# An antibody Fv against the Effusibacillus UPF0178 protein skT53_11550

The binder covered a surface of skT53_11550 where strands and loops run alongside helices, mixing aromatic and aliphatic side chains with charged and polar ones.

Target sequence: MYIITIWVDADGCPRRVVETAKRLAAENQVRCWTVSNFHHQIEGEFHITVDDTSQSADLYILNRCQLGDLVITQDIGLAALVLGKKCRALGIYGQEYREDTIDLILEMREGAAKHRRAGGRTKGPKRRTEADDAAFETALDHILKNG

Starting design: VH: EVQLQESGPSLVKPSQTLSLTCSVTGDSISNKEWSWIRKFPGNKLEYMGYIFGKRVTVYHPSLKSRISITRDTSKNQYYLQLNSVTTEDTATYYCASQQLKVWGAGTTVTVSS VL: DIVLTQSPATLSVTPGDSVSLSCRASQSIYRILHWYQQKSHESPRLLIKYISQSLSGIPSRFSGSGSGTDFTLSINSVETEDFGMYFCQQDYNLPWTFGGGTKLEIK

Modelled complex:
Amino acid sequence: MYIITIWVDADGCPRRVVETAKRLAAENQVRCWTVSNFHHQIEGEFHITVDDTSQSADLYILNRCQLGDLVITQDIGLAALVLGKKCRALGIYGQEYREDTIDLILEMREGAAKHRRAGGRTKGPKRRTEADDAAFETALDHILKNG
Amino acid sequence: EVQLQESGPSLVKPSQTLSLTCSVTGDSISNKEWSWIRKFPGNKLEYMGYIFGKRVTVYHPSLKSRISITRDTSKNQYYLQLNSVTTEDTATYYCASQQLKVWGAGTTVTVSS
Amino acid sequence: DIVLTQSPATLSVTPGDSVSLSCRASQSIYRILHWYQQKSHESPRLLIKYISQSLSGIPSRFSGSGSGTDFTLSINSVETEDFGMYFCQQDYNLPWTFGGGTKLEIK
């Protein structure tokens, strides 16, 4: 099955991820929309800016995505919801989220948050590298060419 | 099953404001797109715009200065307001659900002196 | 604005004939094209989305094809209930637009 539309949850996507998504989408004749809240500085054709509530961009994407769409996001909650609509979801490190594993990922996130509230520490994310950009590009290219 | 029904005046004078209501049954209007479309004499369709959520609206650029789409979730209704109408606004007006899957029956509005 | 040009404006056919309705976009809209039917005294009805994805309940005699700028709605063996107006529509980019329509009428 080919991808019809890529939805980029631009609040928190690195500029390189957005640029790569737009480029690969155009190369494969796939529509690419970026969606952000009011406070983010993304402009241009095929962009939707929603209200400055943090939920509005996620709700817009969730409402618009359909079977055959791909959502690019680092928000695991959004990823889980769009998978329930039979969309695909790809993370900014090239990880494609799957329905059969998403609940475990959510549990791990909640456990880390609970640990922090109890005064513990968790290791934060490492600085994004060129290898991370390459992994994302490779994963997206594979999805667009092989479905 | 989602159903939509337009209501409002069938005759409006030039320079007045056209106000229409779409009543929605079978689903909540929250967190979904709700559209207005019109069909002119001669069978030309024009997408007028939509509302999503509280404040996200998208309007046809030629109408942007005159159009307003709003909603009232407590009544499960959404509204079209078109200011400063002329005879060129004479059309059948439709409300439609997300992705234009379900349309209302349409209401014909004539703009005439 | 993306202009959708439908041709022919009118098709006169006998039930049982097979027909093709054309929609041409003024620029590439990839696969983001939809087809609607409107019979006399009825509201428009979505038949096919994204070129070729038929909605539930749409008879199999309706099919869509094309890509980019040239799109076709095909009706194999027209039935008497199929007469009416047919519109293409794009929501690839704003403003979203409809074609001018093709009237399918009995010969």
């Amino acid at each position: 099955m080919y991808i019809i539309t890529i939805w980029v949850d631009a609040d928190g996507c690195p500029r390189r991820v957005v640029e790569t998504a737009k480029r690969l989408a155009a190369e494969n004749q796939v529509r690419c929309w970026t969606v952000s809240n009011f406070h983010h500085q993304i402009e241009g054709e095929f962009h939707i800016t929603v209200d400055d509530t943090s939920q509005s961009a996620d709700l817009y994407i969730l409402n618009r995505c359909q079977l055959g769409d791909l959502v690019i996001t680092q928000d695991i909650g959004l990823a889980a919801l769009v998978l329930g609509k039979k969309c695909r979801a790809l993370g900014i490190y090239g990880q494609e989220y799957r329905e059969d594993t998403i609940d475990l990922i959510l549990e791990m996130r909640e456990g880390a948050a609970k640990h922090r509230r109890a005064g513990g520490r968790t290791k934060g994310p490492k600085r994004r590298t060129e290898a991370d950009d390459a992994a994302f590009e490779t994963a997206l290219d594979h999805i667009l060419k092989n479905g | 099953e989602v159903q939509l029904q337009e209501s409002g005046p069938s005759l409006v004078k030039p320079s007045q404001t056209l106000s229409l209501t779409c009543s929605v049954t079978g689903d909540s209007i929250s967190n979904k797109e709700w559209s207005w479309i019109r069909k002119f004499p001669g069978n030309k369709l024009e997408y007028m715009g939509y509302i999503f959520g509280k404040r996200v609206t998208v309007y046809h650029p030629s109408l942007k200065s005159r159009i307003s789409i709003t909603r009232d979730t407590s009544k499960n209704q959404y509204y079209l307001q078109l200011n400063s109408v002329t005879t060129e606004d004479t059309a059948t007006y439709y409300c439609a659900s997300q992705q234009l899957k379900v349309w209302g029956a349409g209401t014909t509005v004539t703009v005439s002196s | 604005d993306i202009v959708l040009t439908q041709s022919p404006a009118t098709l006169s056919v006998t039930p049982g004939d097979s027909v093709s309705l054309s929609c041409r976009a003024s620029q590439s809209i990839y696969r983001i094209l939809h087809w609607y039917q409107q019979k006399s005294h009825e509201s428009p009805r979505l038949l096919i989305k994204y070129i070729s994805q038929s909605l539930s309940g749409i008879p199999s005699r309706f099919s869509g094809s094309g890509s980019g700028t040239d799109f076709t709605l095909s009706i194999n063996s027209v039935e008497t209930e199929d007469f009416g107006m047919y519109f293409c529509q794009q929501d690839y980019n704003l403003p979203w637009t409809f074609g001018g329509g093709t009237k399918l009428e009995i010969k």

The structures and all effects on binding were computed, not measured, and reflect how a structure prediction model rated the interface. Residues are numbered sequentially along each chain, with H: and L: marking the binder's heavy and light chains. Unprefixed residues belong to the target. Each trial was built on and compared with the best design so far, called the working design.

## Trial 1

The first swaps were H:F52H, L:Y30F and L:Y92G. H:F52 had rested on L59, Y60 and N63, L:Y30 on Q29, V30 and R31, and L:Y92 on R31 and F46. The variant was a far poorer predicted binder and was dropped. It could not be placed reliably on the target, perhaps because one packing ring was removed while another became smaller and more polar.

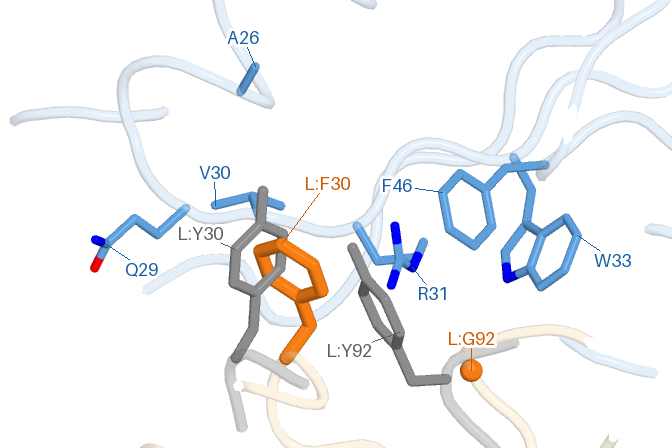
L:Y30F and L:Y92G, old side chains gray and new ones orange, with target residues including Q29, R31 and F46 in blue. Each close-up shows one of several predicted models, with close polar atoms joined by dashes; the text goes by what most predictions agree on, which may be fewer bonds.

## Trial 2

H:Y50E replaced a tyrosine hydrogen-bonded to Y60, and H:R55F an arginine salt-bridged to D51. The pair brought a predicted gain and entered the working design. H:E50 preserved the bond to Y60, while H:F55 lay against F38, V50 and D51. Covering this partly hydrophobic patch may have outweighed the salt bridge, though neither swap was tested alone.

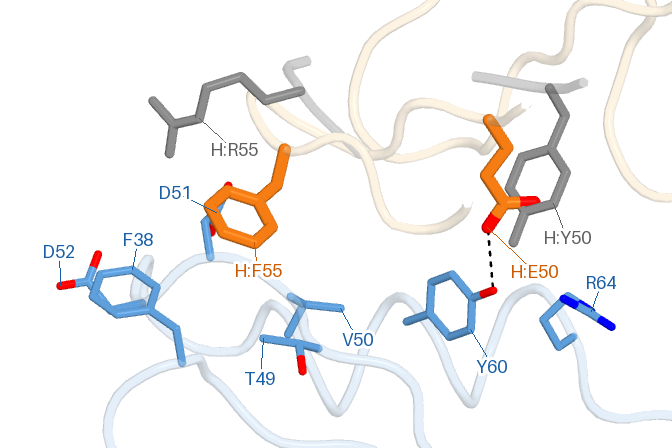
H:R55F and H:Y50E with F38, V50, D51 and Y60.

## Trial 3

Next came H:Q98V, L:Y30W and L:R31K. H:Q98 had bonded to the N63 backbone, L:Y30 had spanned Q29 to R31, and L:R31 had leaned on Y2. The result was inferior by the score and was set aside. Valine, whose side chain cannot hydrogen-bond, only grazed N63 and R64. Tryptophan kept just Q29 and lysine hardly reached Y2, so contacts gained elsewhere apparently could not compensate.

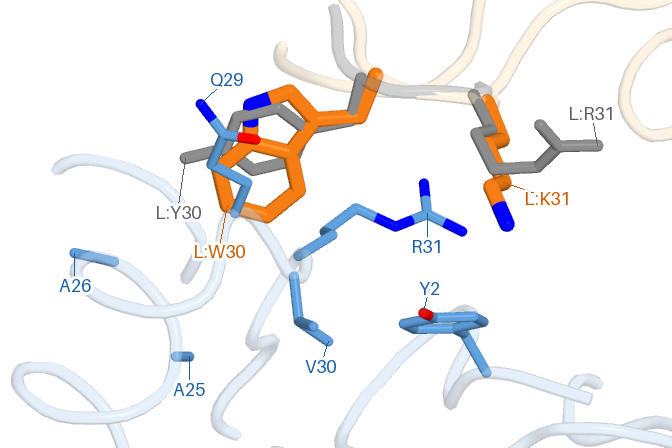
L:Y30W and L:R31K with Y2, Q29, V30 and R31.

## Trial 4

H:G53E, H:V58I and L:P95H altered peripheral positions: H:G53 had brushed D51, H:V58 had brushed I48, and L:P95 had no consistent partner. This variant was superior by the score, and all three swaps were kept. None of the new residues held a lasting target contact, so the cause was unclear. It may have been indirect, since H:F55 picked up S56 and L59, although H:E50 lost its bond to Y60.

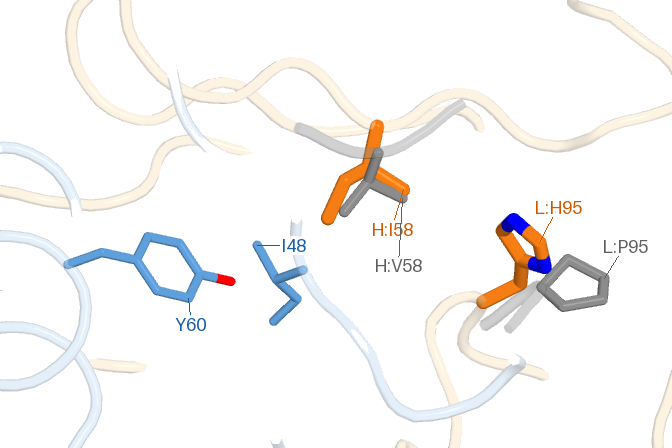
H:V58I and L:P95H with I48 and Y60.

## Trial 5

H:F52R and H:V56D put charges where H:F52 had covered L59, Y60 and N63, and H:V56 had met I48, V50 and Y60. The variant was expected to be a weaker binder and was discarded. Neither new residue engaged the target steadily, and the pose moved. This largely nonpolar surface probably offered little to repay burying a charge.

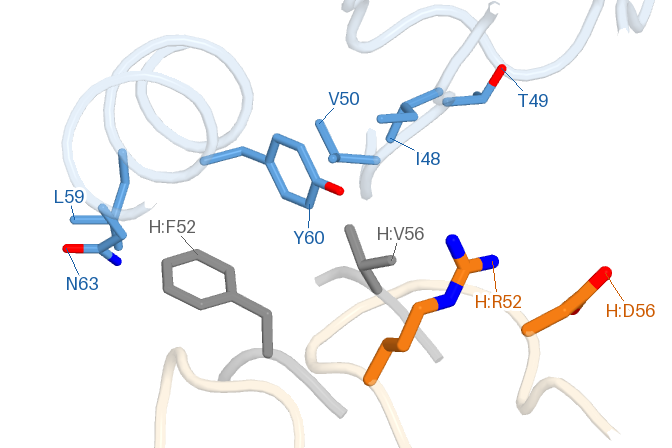
H:F52R and H:V56D with I48, V50, L59, Y60 and N63.

## Trial 6

This trial combined H:K54G, L:Y30P and L:Y50L. H:K54 had skimmed D51, L:Y30 had covered Q29 to R31, and L:Y50 had contacted I4 and hydrogen-bonded to Q66. A predicted loss left the working design unchanged. Proline reached only Q29, and leucine lost Q66 and scarcely met I4, suggesting that these smaller side chains lacked the reach of the tyrosines.

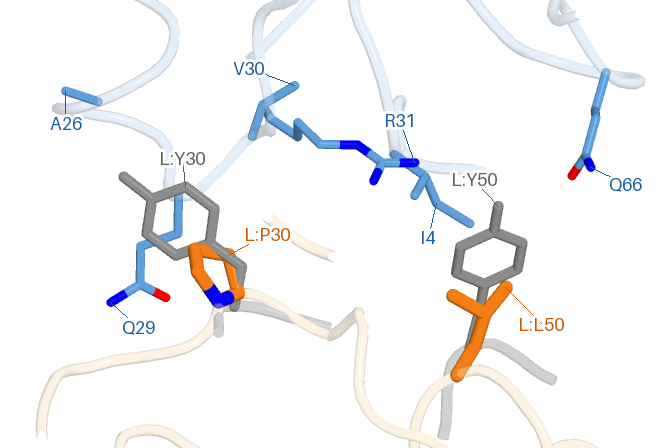
L:Y30P and L:Y50L with I4, Q29, V30, R31 and Q66.

## Trial 7

H:K32Y changed a residue at the fringe of N63, and L:Y30K replaced the ring lying along Q29 to R31. The design was far inferior by the score and was not kept. H:Y32 stayed marginal, while L:K30 held only Q29 and some heavy-chain packing fell away. Lysine may have been unwelcome beside the target's positively charged R31.

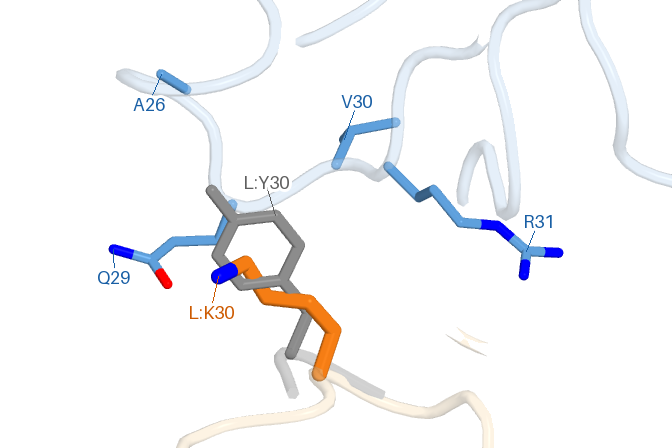
L:Y30K with A26, Q29, V30 and R31.

## Trial 8

The swaps were H:E33G, H:Q98S and H:Q99L. By now H:E33 only grazed N63 and R64, H:Q98 had no stable contact, and H:Q99 hydrogen-bonded to N63. The variant was a better predicted binder and became the working design. H:S98 took over the bond to N63, while H:L99 settled against R64 and Q66. The swaps plausibly cooperated, with serine satisfying the asparagine as leucine covered the nonpolar stems of two long polar side chains.

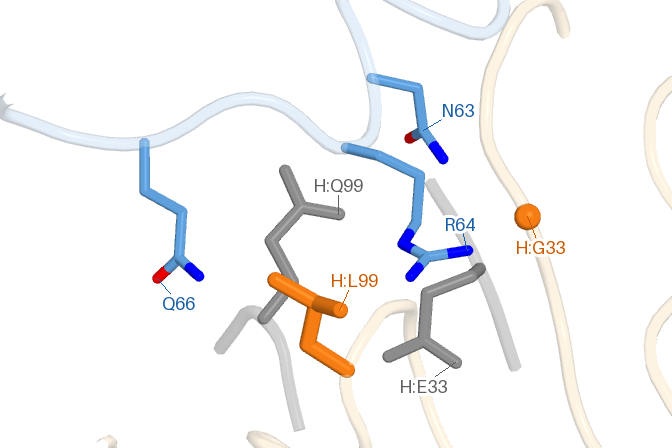
H:Q99L and H:E33G with N63, R64 and Q66.

## Trial 9

H:S98Y, L:Y30F and L:R31V changed the serine bonded to N63, the tyrosine along Q29 to R31, and an arginine in faint contact with Y2. They produced a predicted loss and were dropped. L:F30 retained the tyrosine's partners and L:V31 found I4, but H:Y98 sat against N63 without bonding to it. That missing hydrogen bond was a plausible cause.

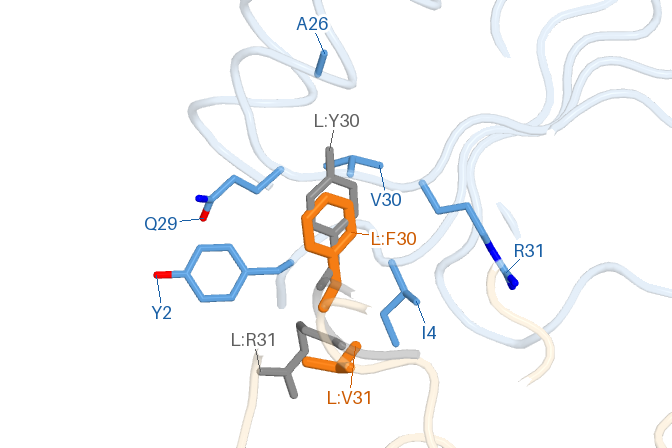
L:Y30F and L:R31V with Y2, I4, Q29, V30 and R31.

## Trial 10

H:S98P was paired with L:L94P. The serine had bonded to N63, while L:L94 had nestled against W33 and E45, sharing a backbone-to-backbone hydrogen bond with E45. Predicted binding was weaker, so the working design stood. L:P94 kept the packing, but both hydrogen bonds disappeared. Proline has neither a hydroxyl nor a backbone NH, which likely explained the result.

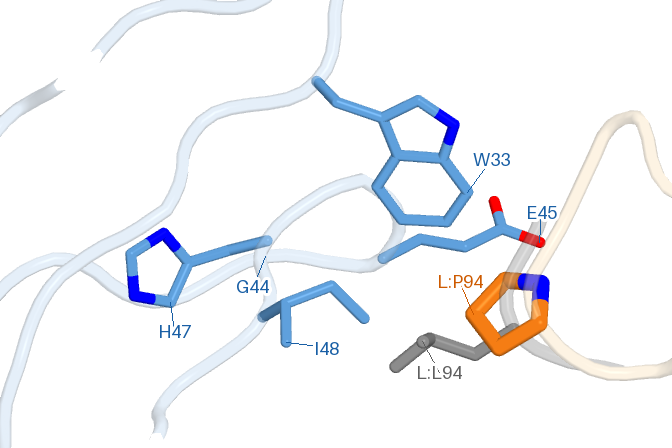
L:L94P with W33, G44 and E45.

## Trial 11

H:S98G removed the hydroxyl bonded to N63, and L:D91F replaced an aspartate that held R31 through a salt bridge and a backbone hydrogen bond. The predicted loss was large, and neither swap was retained. L:F91 kept the backbone bond and lay against R31 but could not pair with its charge, while H:G98 lost steady contact. Giving up both polar interactions was probably costly.

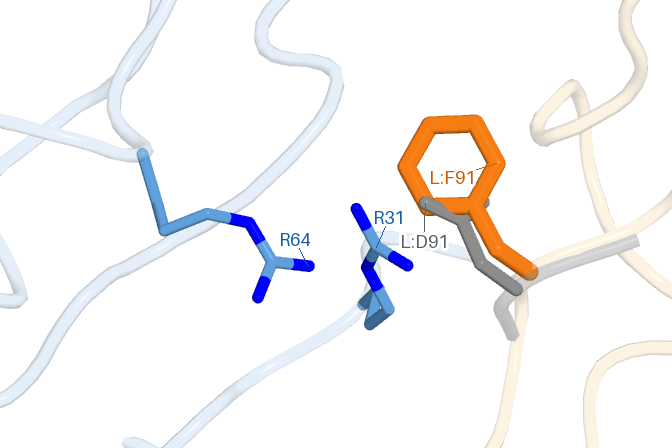
L:D91F with R31 and R64.

## Trial 12

L:Y30E, L:K49W and L:Y92N came together. L:Y30 had lined Q29 to R31, the framework residue L:K49 had hydrogen-bonded to Q66, and L:Y92 had rested on F46. Expected to be a much weaker binder, the variant was discarded. No dependable pose emerged, so its contacts could not be read. The same two tyrosines had changed in trial 1, hinting that they helped seat the light chain.

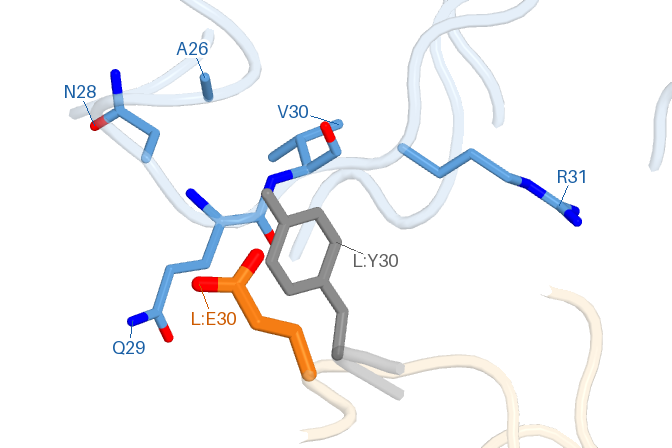
L:Y30E, overlaid on the earlier design's pose, with Q29, V30 and R31.

## Trial 13

H:F52L and H:F55S replaced two rings, the first on L59, Y60 and N63, the second on F38, T49, V50 and D51. This gave a poorer predicted binder, which was set aside. Leucine retained only Y60 and serine had no regular partner, so the smaller side chains presumably covered too little of the surface.

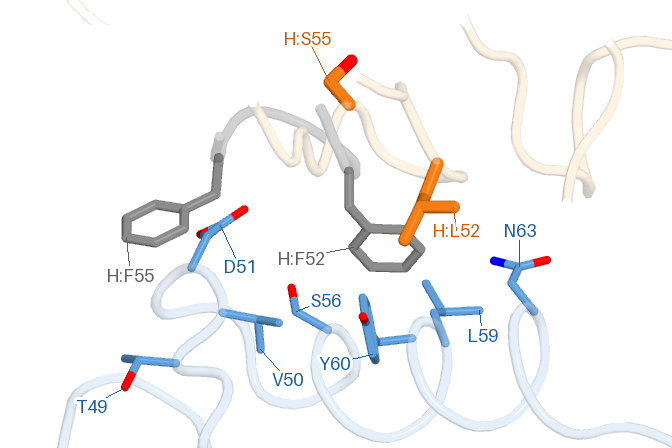
H:F52L and H:F55S with T49, V50, D51, L59, Y60 and N63.

## Trial 14

H:E50Y, H:F55R and H:I58V restored three starting residues. H:E50 had bonded to Y60, H:F55 had covered F38 and T49 to D51, and H:I58 had brushed Y60 and R64. The reversal was inferior by the score and was not adopted. H:Y50 still touched Y60 but bonded to N63, while H:R55 met only V50 and did not recover its salt bridge. As in trial 2, the patch seemed to prefer a ring at H:55, although L:L94 also lost its hold on E45.

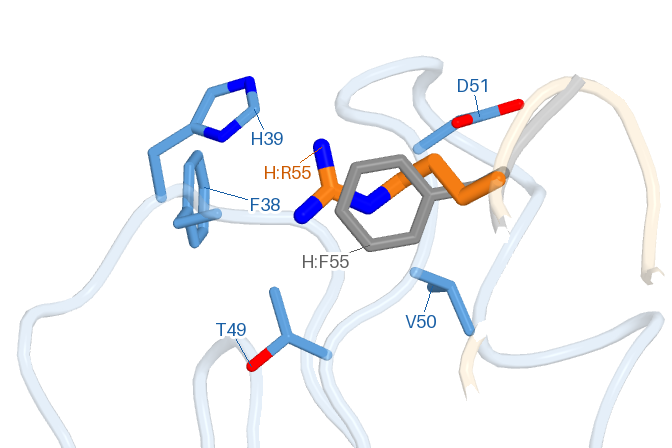
H:F55R with F38, T49, V50 and D51.

## The final design

The best design came from trial 8 and was a far better predicted binder than the start. It carried H:E33G, H:Y50E, H:G53E, H:R55F, H:V58I, H:Q98S, H:Q99L and L:P95H, and its interface was modelled with confidence.

Final design: VH: EVQLQESGPSLVKPSQTLSLTCSVTGDSISNKGWSWIRKFPGNKLEYMGEIFEKFVTIYHPSLKSRISITRDTSKNQYYLQLNSVTTEDTATYYCASSLLKVWGAGTTVTVSS VL: DIVLTQSPATLSVTPGDSVSLSCRASQSIYRILHWYQQKSHESPRLLIKYISQSLSGIPSRFSGSGSGTDFTLSINSVETEDFGMYFCQQDYNLHWTFGGGTKLEIK

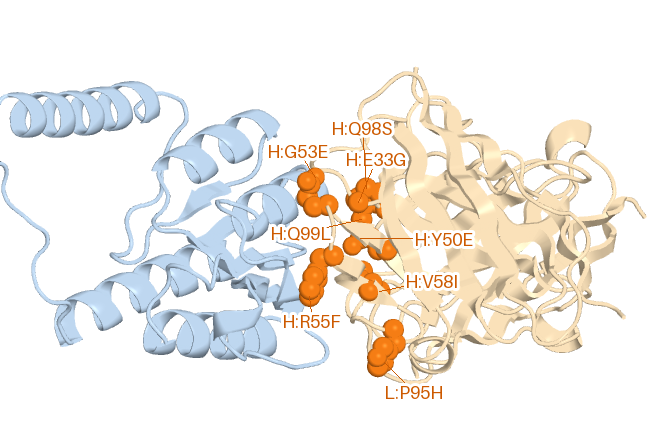
The whole final complex, target pale blue and binder pale orange, with side chains that differ from the start as orange spheres.

## What this target wants

Because swaps always came in groups, preferences at single positions are inferences. On the heavy chain, the predictions favored phenylalanines at H:52, over L59 and Y60, and at H:55, over F38 and V50. They also favored glutamate at H:50 bonding to Y60, a small hydrogen-bonding residue at H:98 for N63, and leucine at H:99 against R64 and Q66.

On the light chain, they favored keeping tyrosines at L:30 along Q29 to R31, at L:50 against I4 and Q66, and at L:92 on F46. An acid at L:91 to pair with R31 and a backbone at L:94 free to bond with E45 completed the pattern. The predictions argued against charges at H:52, H:56 or L:30, smaller replacements for the packing rings, and prolines where hydrogen bonds to the target formed.